The starting design is a 90-residue helical minibinder set against the toxin component of a Fic family toxin-antitoxin system. All structures and effects on binding described here are computed, not measured.

Target sequence: MNLEIDLSWLLMTAEQYTPGDPTVTDYGSLLAAITRHQARIFDIAVYPEPQDRAAALMQQLIRVPALERSNELYATAVAYAYLVAGGCNVATTAREVRSLARAIREGKIAVDGIAERLGTWIVDEAEGEGVAGEDGPEESDGEGD

Starting design: SYIDYLLNDDDPDATDEDQAVKVFLLTALLVKIIAKAAAAGSKKLWKEAMAAYKELRKYWKAGNTSVKDLSPSLKKKIREVYNMYIKAFQ

A model of the two together, with the target as the first chain:
Amino acid sequence: MNLEIDLSWLLMTAEQYTPGDPTVTDYGSLLAAITRHQARIFDIAVYPEPQDRAAALMQQLIRVPALERSNELYATAVAYAYLVAGGCNVATTAREVRSLARAIREGKIAVDGIAERLGTWIVDEAEGEGVAGEDGPEESDGEGD
Amino acid sequence: SYIDYLLNDDDPDATDEDQAVKVFLLTALLVKIIAKAAAAGSKKLWKEAMAAYKELRKYWKAGNTSVKDLSPSLKKKIREVYNMYIKAFQ
């Protein structure tokens, strides 16, 4: 639950998910993201829930780009991978991702709003099993996706 | 379904960034399937998911960022892997 990531994790995430292997142009931003997501004040977590910590990572990496290109996709991948590594099931759409990344880039959303949006990506198990409805696909006379 | 959404390359409202995010989401999905197959000892699913992932990663590493650039055979393989995953883990 309280996953703390390090530089190696961030570099592996970039290698795994960003197109074209962009180089790191600002290691300081990566280190800031690491420090920020695990921040504590008087031993109280500043970002107590997984979506809070993912939001702290995403906001940092969009507002202060670490790579030569693809920073919005990278920040999204970091937030997504953080949630999954922490045990969350995640599903979202390209439109939602683009909308959130733009809002962060333009400074129109604070970290608690980002966390709320990321929270809507956390789904129950079996999300995406051809969800035509709440029922399973075979017997499902229920709704499609 | 979710996989049909991710593999759809003819949405007139989709931007280039939407297409790139879809490739990311497909990649993330395959990584999840590989991890679940490994944990469950599902050797066939693991092998098929890994093969699809490696092929998709070639596009990603080359800088290709659109679902439109994926070959029909790769799209078919990804869909088959997803269907195997759903059948095994639902």

Helix 2 of the binder forms the center of the interface. Its F24 lies against target Y17, L73, A77 and Y80, its V21 meets target A94 and V97, and its D18 forms a salt bridge with target R98. On helix 3, W60 rests along target residues 17 to 20 and hydrogen-bonds to their backbone, while binder R57 and K61 pair with nearby acidic side chains. Helices 1 and 4 add flanking contacts, including a hydrogen bond from binder Y5 to the backbone of target A94.

## Step 1: A20E and A28Q

Together, A20E and A28Q on helix 2 are predicted to weaken binding, and neither is kept. Binder position 20, previously without a stable contact, now meets target L73, while Q28 adds target Y17 to the alanine's contact with Y80. Binder W60 loses its own contact with target L73, which may offset these gains.

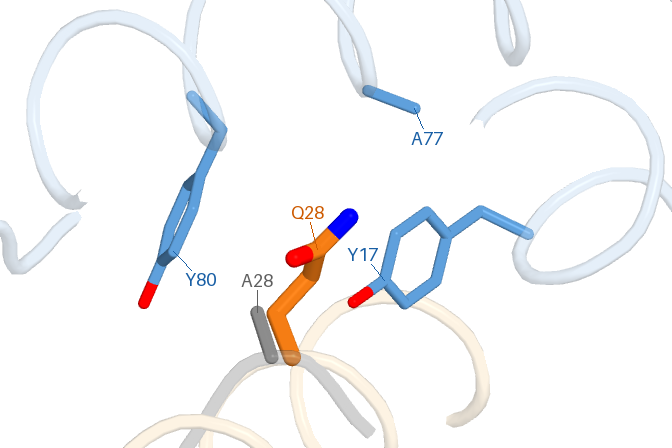
A28Q is shown with the old side chain in gray, the new one in orange, and target Y17, A77 and Y80 in blue. Here and below, any dashes link polar atoms that lie close in one sampled model; the text goes by what most predictions agree on, which may be fewer bonds.

## Step 2: A28Q

Alone, A28Q is predicted to be neutral, so the starting design stays. The glutamine touches target Y17 and Y80, but its amide makes no hydrogen bond to the target. The loss in step 1 therefore seems to involve A20E, alone or in combination with Q28.

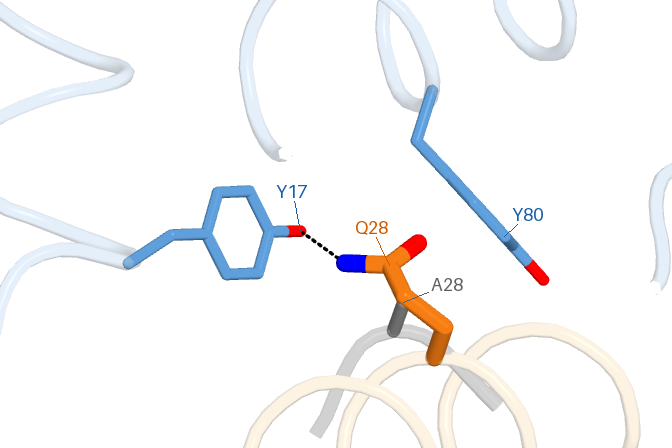
A28Q is shown beside target Y17 and Y80.

## Step 3: D18P and V21A

Predicted affinity decreases with D18P and V21A, and both are dropped. Proline still touches target R98 but cannot form the salt bridge, and it may also disturb helix 2. The smaller alanine keeps target A94 and no longer reaches V97. Either change could account for the result.

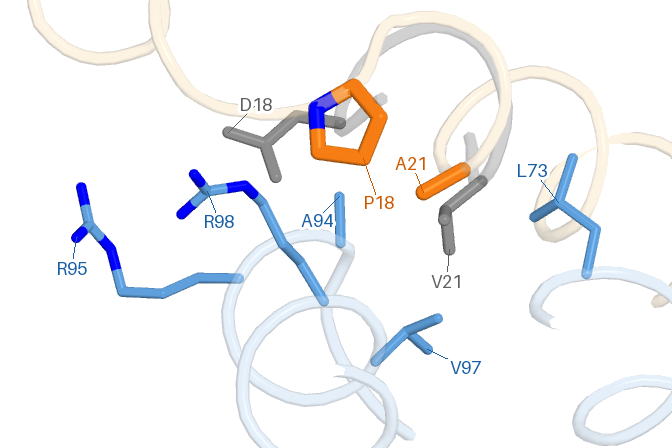
D18P and V21A are shown with target A94, R95, V97 and R98.

## Step 4: A20E and F24M

The pair A20E and F24M is predicted to strengthen binding and gives the best design so far. Binder E20 again meets target L73. Methionine keeps the phenylalanine's contacts with target L73 and A77, gives up Y17 and Y80, and adds T76. The binder shifts, bringing its A28 to target Y17, its K32 to target V84, and its Y85 into a hydrogen bond with target E125. A flexible hydrophobic chain may fit between these target helices better than a rigid ring, although F24M is not tested alone.

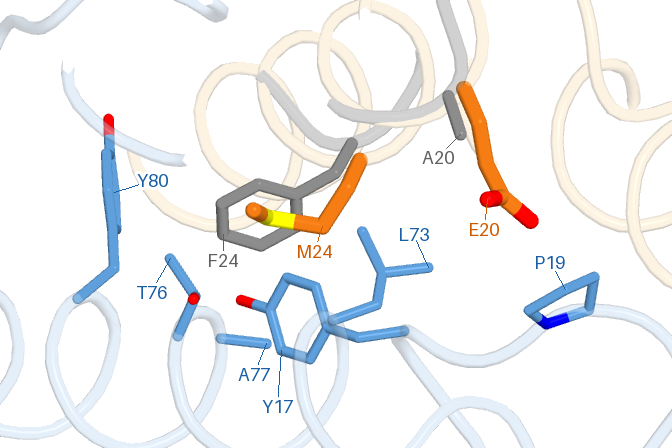
F24M and A20E are shown among target Y17, L73, T76, A77 and Y80.

## Step 5: V31L and F89S

With V31L and F89S, predicted binding is about the same, and the pair is not retained. Leucine on helix 2 adds target Q16 to the existing Y17 contact. On helix 4, serine removes a marginal contact with target E125, and binder Y85 loses its hydrogen bond to that residue. These effects may be small or may cancel.

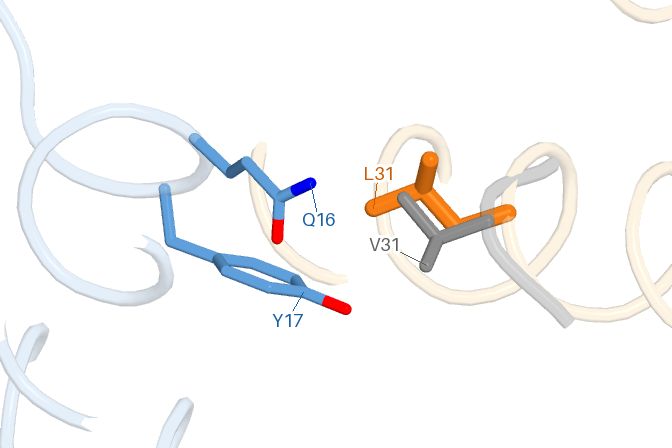
V31L is shown next to target Q16 and Y17.

## Step 6: A28E and K36G

Combining A28E with K36G is predicted to be deleterious, and both are discarded. Binder E28 reaches target A81 as well as Y17 and Y80, but places a charge in largely nonpolar surroundings. Glycine removes the salt bridge from binder K36 to target E125 and may loosen helix 2. The binder also moves, and the cost cannot be assigned to one edit.

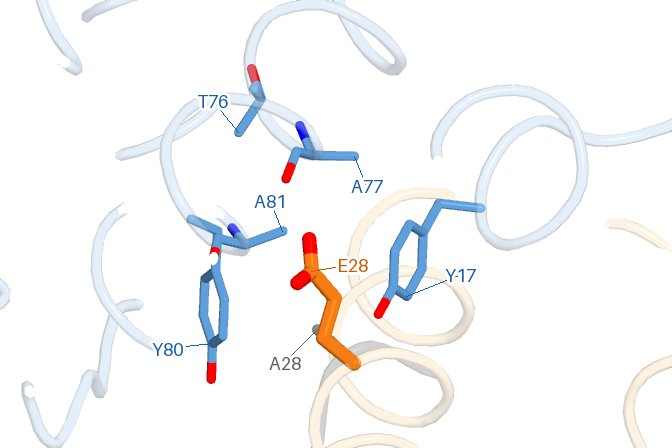
A28E is shown with target Y17, A77, Y80 and A81.

## Step 7: Y53H and R57L

The helix 3 edits Y53H and R57L are predicted to be harmless, though they are not carried forward. Histidine, like tyrosine, only grazes target Q16. Leucine stays against Q16 but gives up the arginine's hydrogen bonds to the backbone of target E15 and T18, which suggests that those bonds are dispensable.

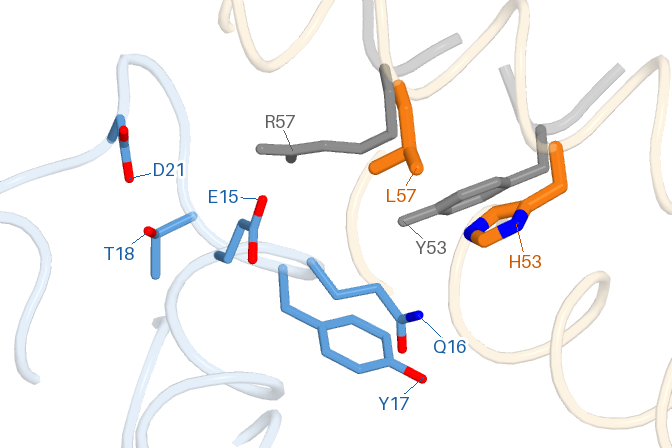
R57L and Y53H are shown near target E15, Q16 and T18.

## Step 8: R57K

R57K leaves predicted affinity essentially unchanged, and arginine stays. Lysine trades the backbone hydrogen bonds and the contact with target Q16 for a salt bridge to target E15. One set of polar interactions appears to serve about as well as the other.

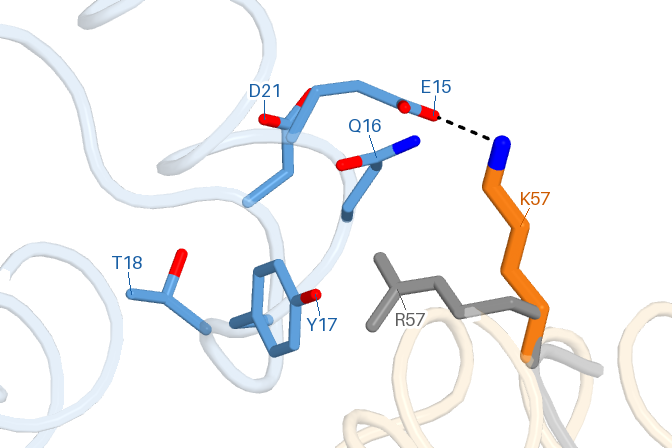
R57K is shown with target E15, Q16, T18 and D21.

## Step 9: Y82K

On helix 4, Y82K is predicted to be neutral and is not adopted. In the best design so far, the tyrosine has no persistent partner, and lysine only brushes target G128 and E129. No salt bridge forms, so the added charge probably contributes little.

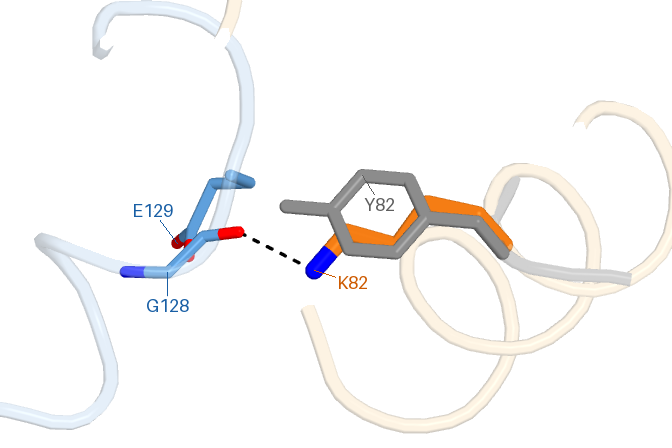
Y82K is shown near target G128 and E129.

## Step 10: Y5L and M24T

Predicted binding is much weaker with Y5L and M24T, and both are rejected. Leucine on helix 1 loses the tyrosine's contact with target T93 and its hydrogen bond to the A94 backbone. The short, polar threonine only skims target L73 and A77, where methionine sat closely, and the binder repositions. The large loss plausibly reflects two anchors being weakened at once.

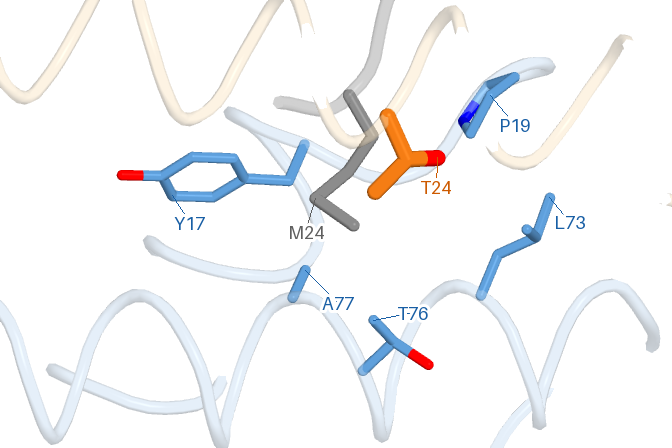
M24T is shown among target Y17, P19, L73, T76 and A77.

## Step 11: E20D and Y85H

E20D with Y85H is predicted to be harmful, so the best design so far stands. Aspartate preserves the contact with target L73, whereas histidine loses the hydrogen bond to target E125, and the binder shifts. That bond also disappears in step 5 without a net penalty, so the contacts do not fully explain this result.

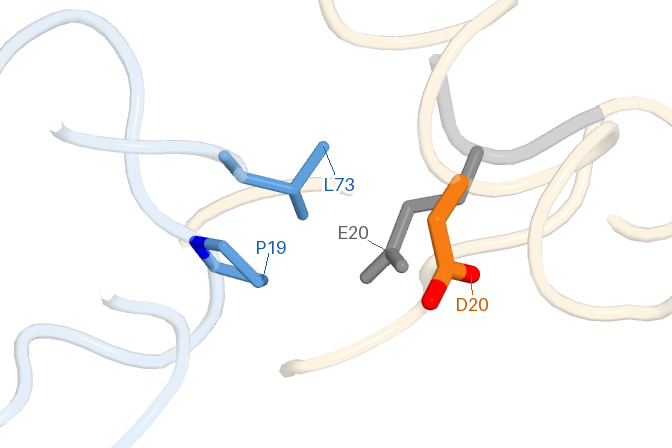
E20D is shown beside target P19 and L73.

## Step 12: D18E and M24F

Introducing D18E and M24F is predicted to weaken binding, and neither is kept. Despite its identical charge, glutamate loses the salt bridge to target R98. Phenylalanine regains target Y17 and Y80, but the binder moves, separating its A28 from target Y17 and its K32 from target V84. This undoes part of step 4 and suggests that the ring's wider contacts come at its neighbors' expense, though D18E may share the cost.

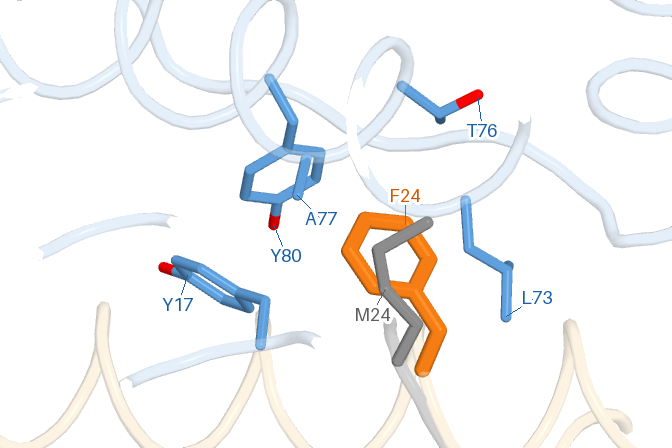
M24F is shown with target Y17, L73, T76, A77 and Y80.

## Step 13: A28Q

When A28Q is added to the design carrying E20 and M24, predicted affinity increases, making this the best design so far. The glutamine keeps the alanine's contacts with target Y17 and Y80, reaches A81, and hydrogen-bonds to Y17 and the backbone of A77. As the binder settles, its K32 also bonds to target N89.

The same edit is predicted to be neutral in step 2, where the amide makes no such bonds, and step 1 shows that adding E20 does not produce them. Methionine at binder position 24 thus probably allows a placement in which the amide can satisfy its polar groups.

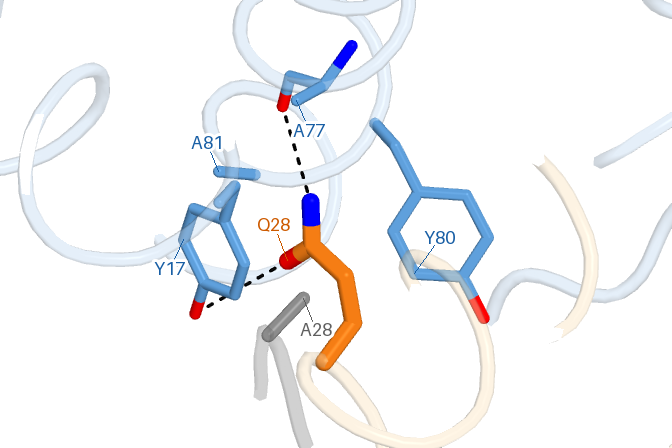
A28Q is shown among target Y17, A77, Y80 and A81.

## Step 14: V21P and K32R

V21P and K32R together are predicted to be strongly deleterious and are dropped. Proline still meets target A94 and V97. Arginine keeps target V84 and moves the hydrogen bond from N89 to the V90 backbone, while binder Q28 loses target A81. These modest changes hardly explain so large an effect. Proline, which lacks a backbone amide hydrogen, may destabilize helix 2.

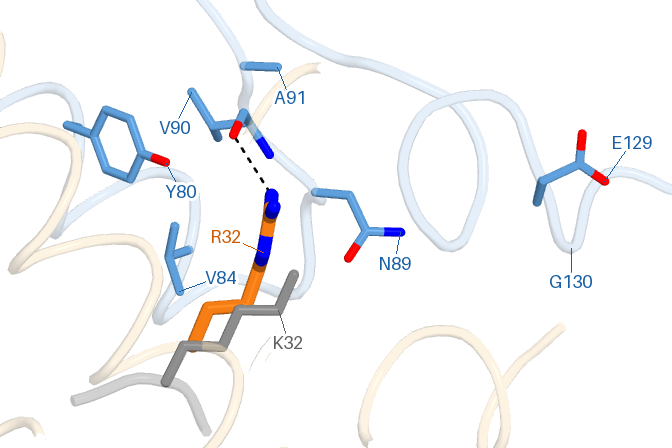
K32R is shown with target V84, N89 and V90.

## Step 15: F89Y

Predicted binding is about the same after F89Y, and phenylalanine remains. This residue near the end of helix 4 has no lasting target contact, and tyrosine makes only a glancing one with target G128. Although the binder shifts, the position seems too peripheral to matter much.

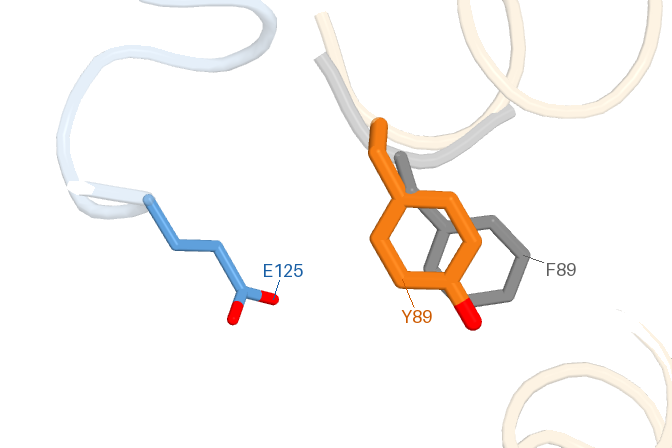
F89Y is shown with target E125, the old binder being superimposed on the new pose.

## Step 16: Q28A and R57M

With Q28A and R57M, predicted affinity decreases, and the pair is set aside. Alanine loses target A81 and the hydrogen bonds to Y17 and A77. Methionine gives up the salt bridge that binder R57 now makes with target E15 and only grazes Q16. Since position 57 tolerates earlier replacements, the loss of Q28 is the likelier cause.

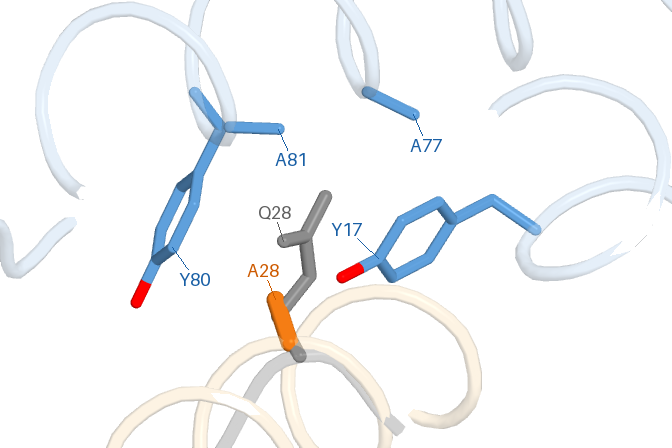
Q28A is shown beside target Y17, A77, Y80 and A81.

## Step 17: D18E and Q28A

The combination of D18E and Q28A is predicted to be harmful and is not retained. Binder position 28 again loses its hydrogen bonds, while the longer acid at position 18 pairs with target R95 instead of R98. A new bond from binder W60 to the backbone of target Y17 apparently does not compensate. Step 13 suggests that removing the glutamine is costly by itself, leaving the share of D18E uncertain.

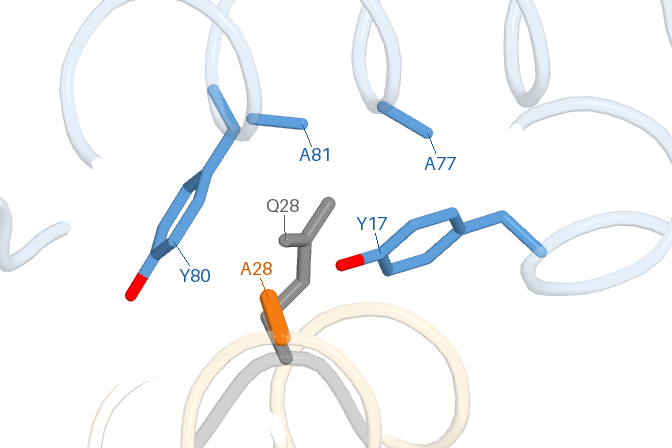
Q28A is shown with target Y17, A77, Y80 and A81.

## Step 18: Y2M and R57Q

Y2M with R57Q is predicted to be beneficial, and both are carried forward. On helix 1, methionine gives up the tyrosine's contact with target A91 and lightly touches G130. Glutamine replaces the salt bridge to target E15 with a hydrogen bond to the Q16 backbone. The binder shifts, its M24 leaving target T76 and its K32 losing the bond to target N89. The contacts offer no clear reason for the gain, and neither edit can be credited alone.

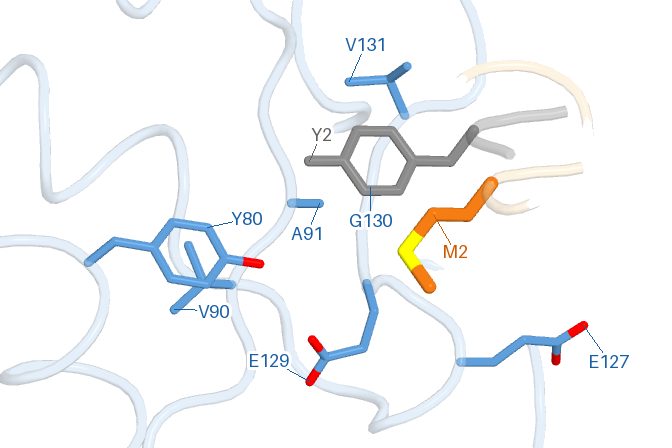
Y2M is shown near target V90, A91, E129 and G130.

## The final design and what the target favors

The best design overall comes from step 18 and carries Y2M, A20E, F24M, A28Q and R57Q. Its predicted binding is much stronger than that of the starting design, and its interface is modelled with confidence.

Final design: SMIDYLLNDDDPDATDEDQEVKVMLLTQLLVKIIAKAAAAGSKKLWKEAMAAYKELQKYWKAGNTSVKDLSPSLKKKIREVYNMYIKAFQ

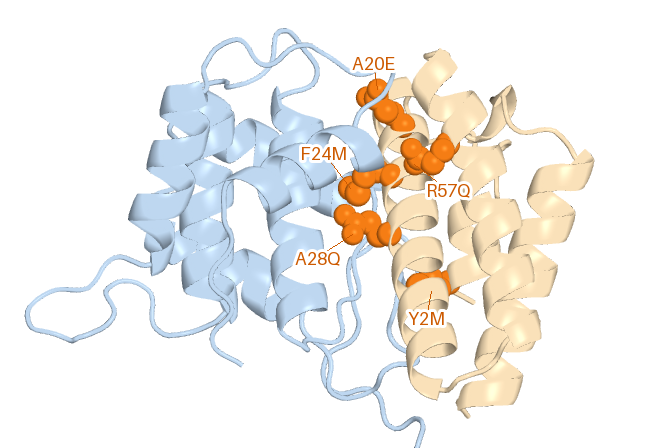
The final complex is shown with the target in pale blue, the binder in pale orange, and side chains that differ from the start as orange spheres.

The predictions favor a binder helix laid across target Y17, L73, A77 and Y80. Binder position 24 is best served by a long, flexible hydrophobic side chain, methionine, accompanied by E20 against target L73. In that setting, position 28 favors glutamine, whose neutral amide bonds to target Y17 and the A77 backbone.

Around this center, the favored designs keep a short acid at binder position 18 for target R98, valine at 21 for target A94 and V97, and tyrosine at 5 for target T93 and A94. Support for these three comes only from paired edits. Binder W60 covers the target loop around P19, and binder K61 pairs with target E15 and D21, though neither is varied. Binder position 57 accepts several kinds of side chain, and the changes tried at 31, 53, 82 and 89 make little predicted difference.

The predictions disfavor designs with proline or glycine introduced into helix 2, threonine or a restored phenylalanine at 24, a negative charge at 28, or a broken salt bridge to target R98, each seen alongside a second edit. They also favor retesting a neutral edit once its neighbors have changed, as binder position 28 shows.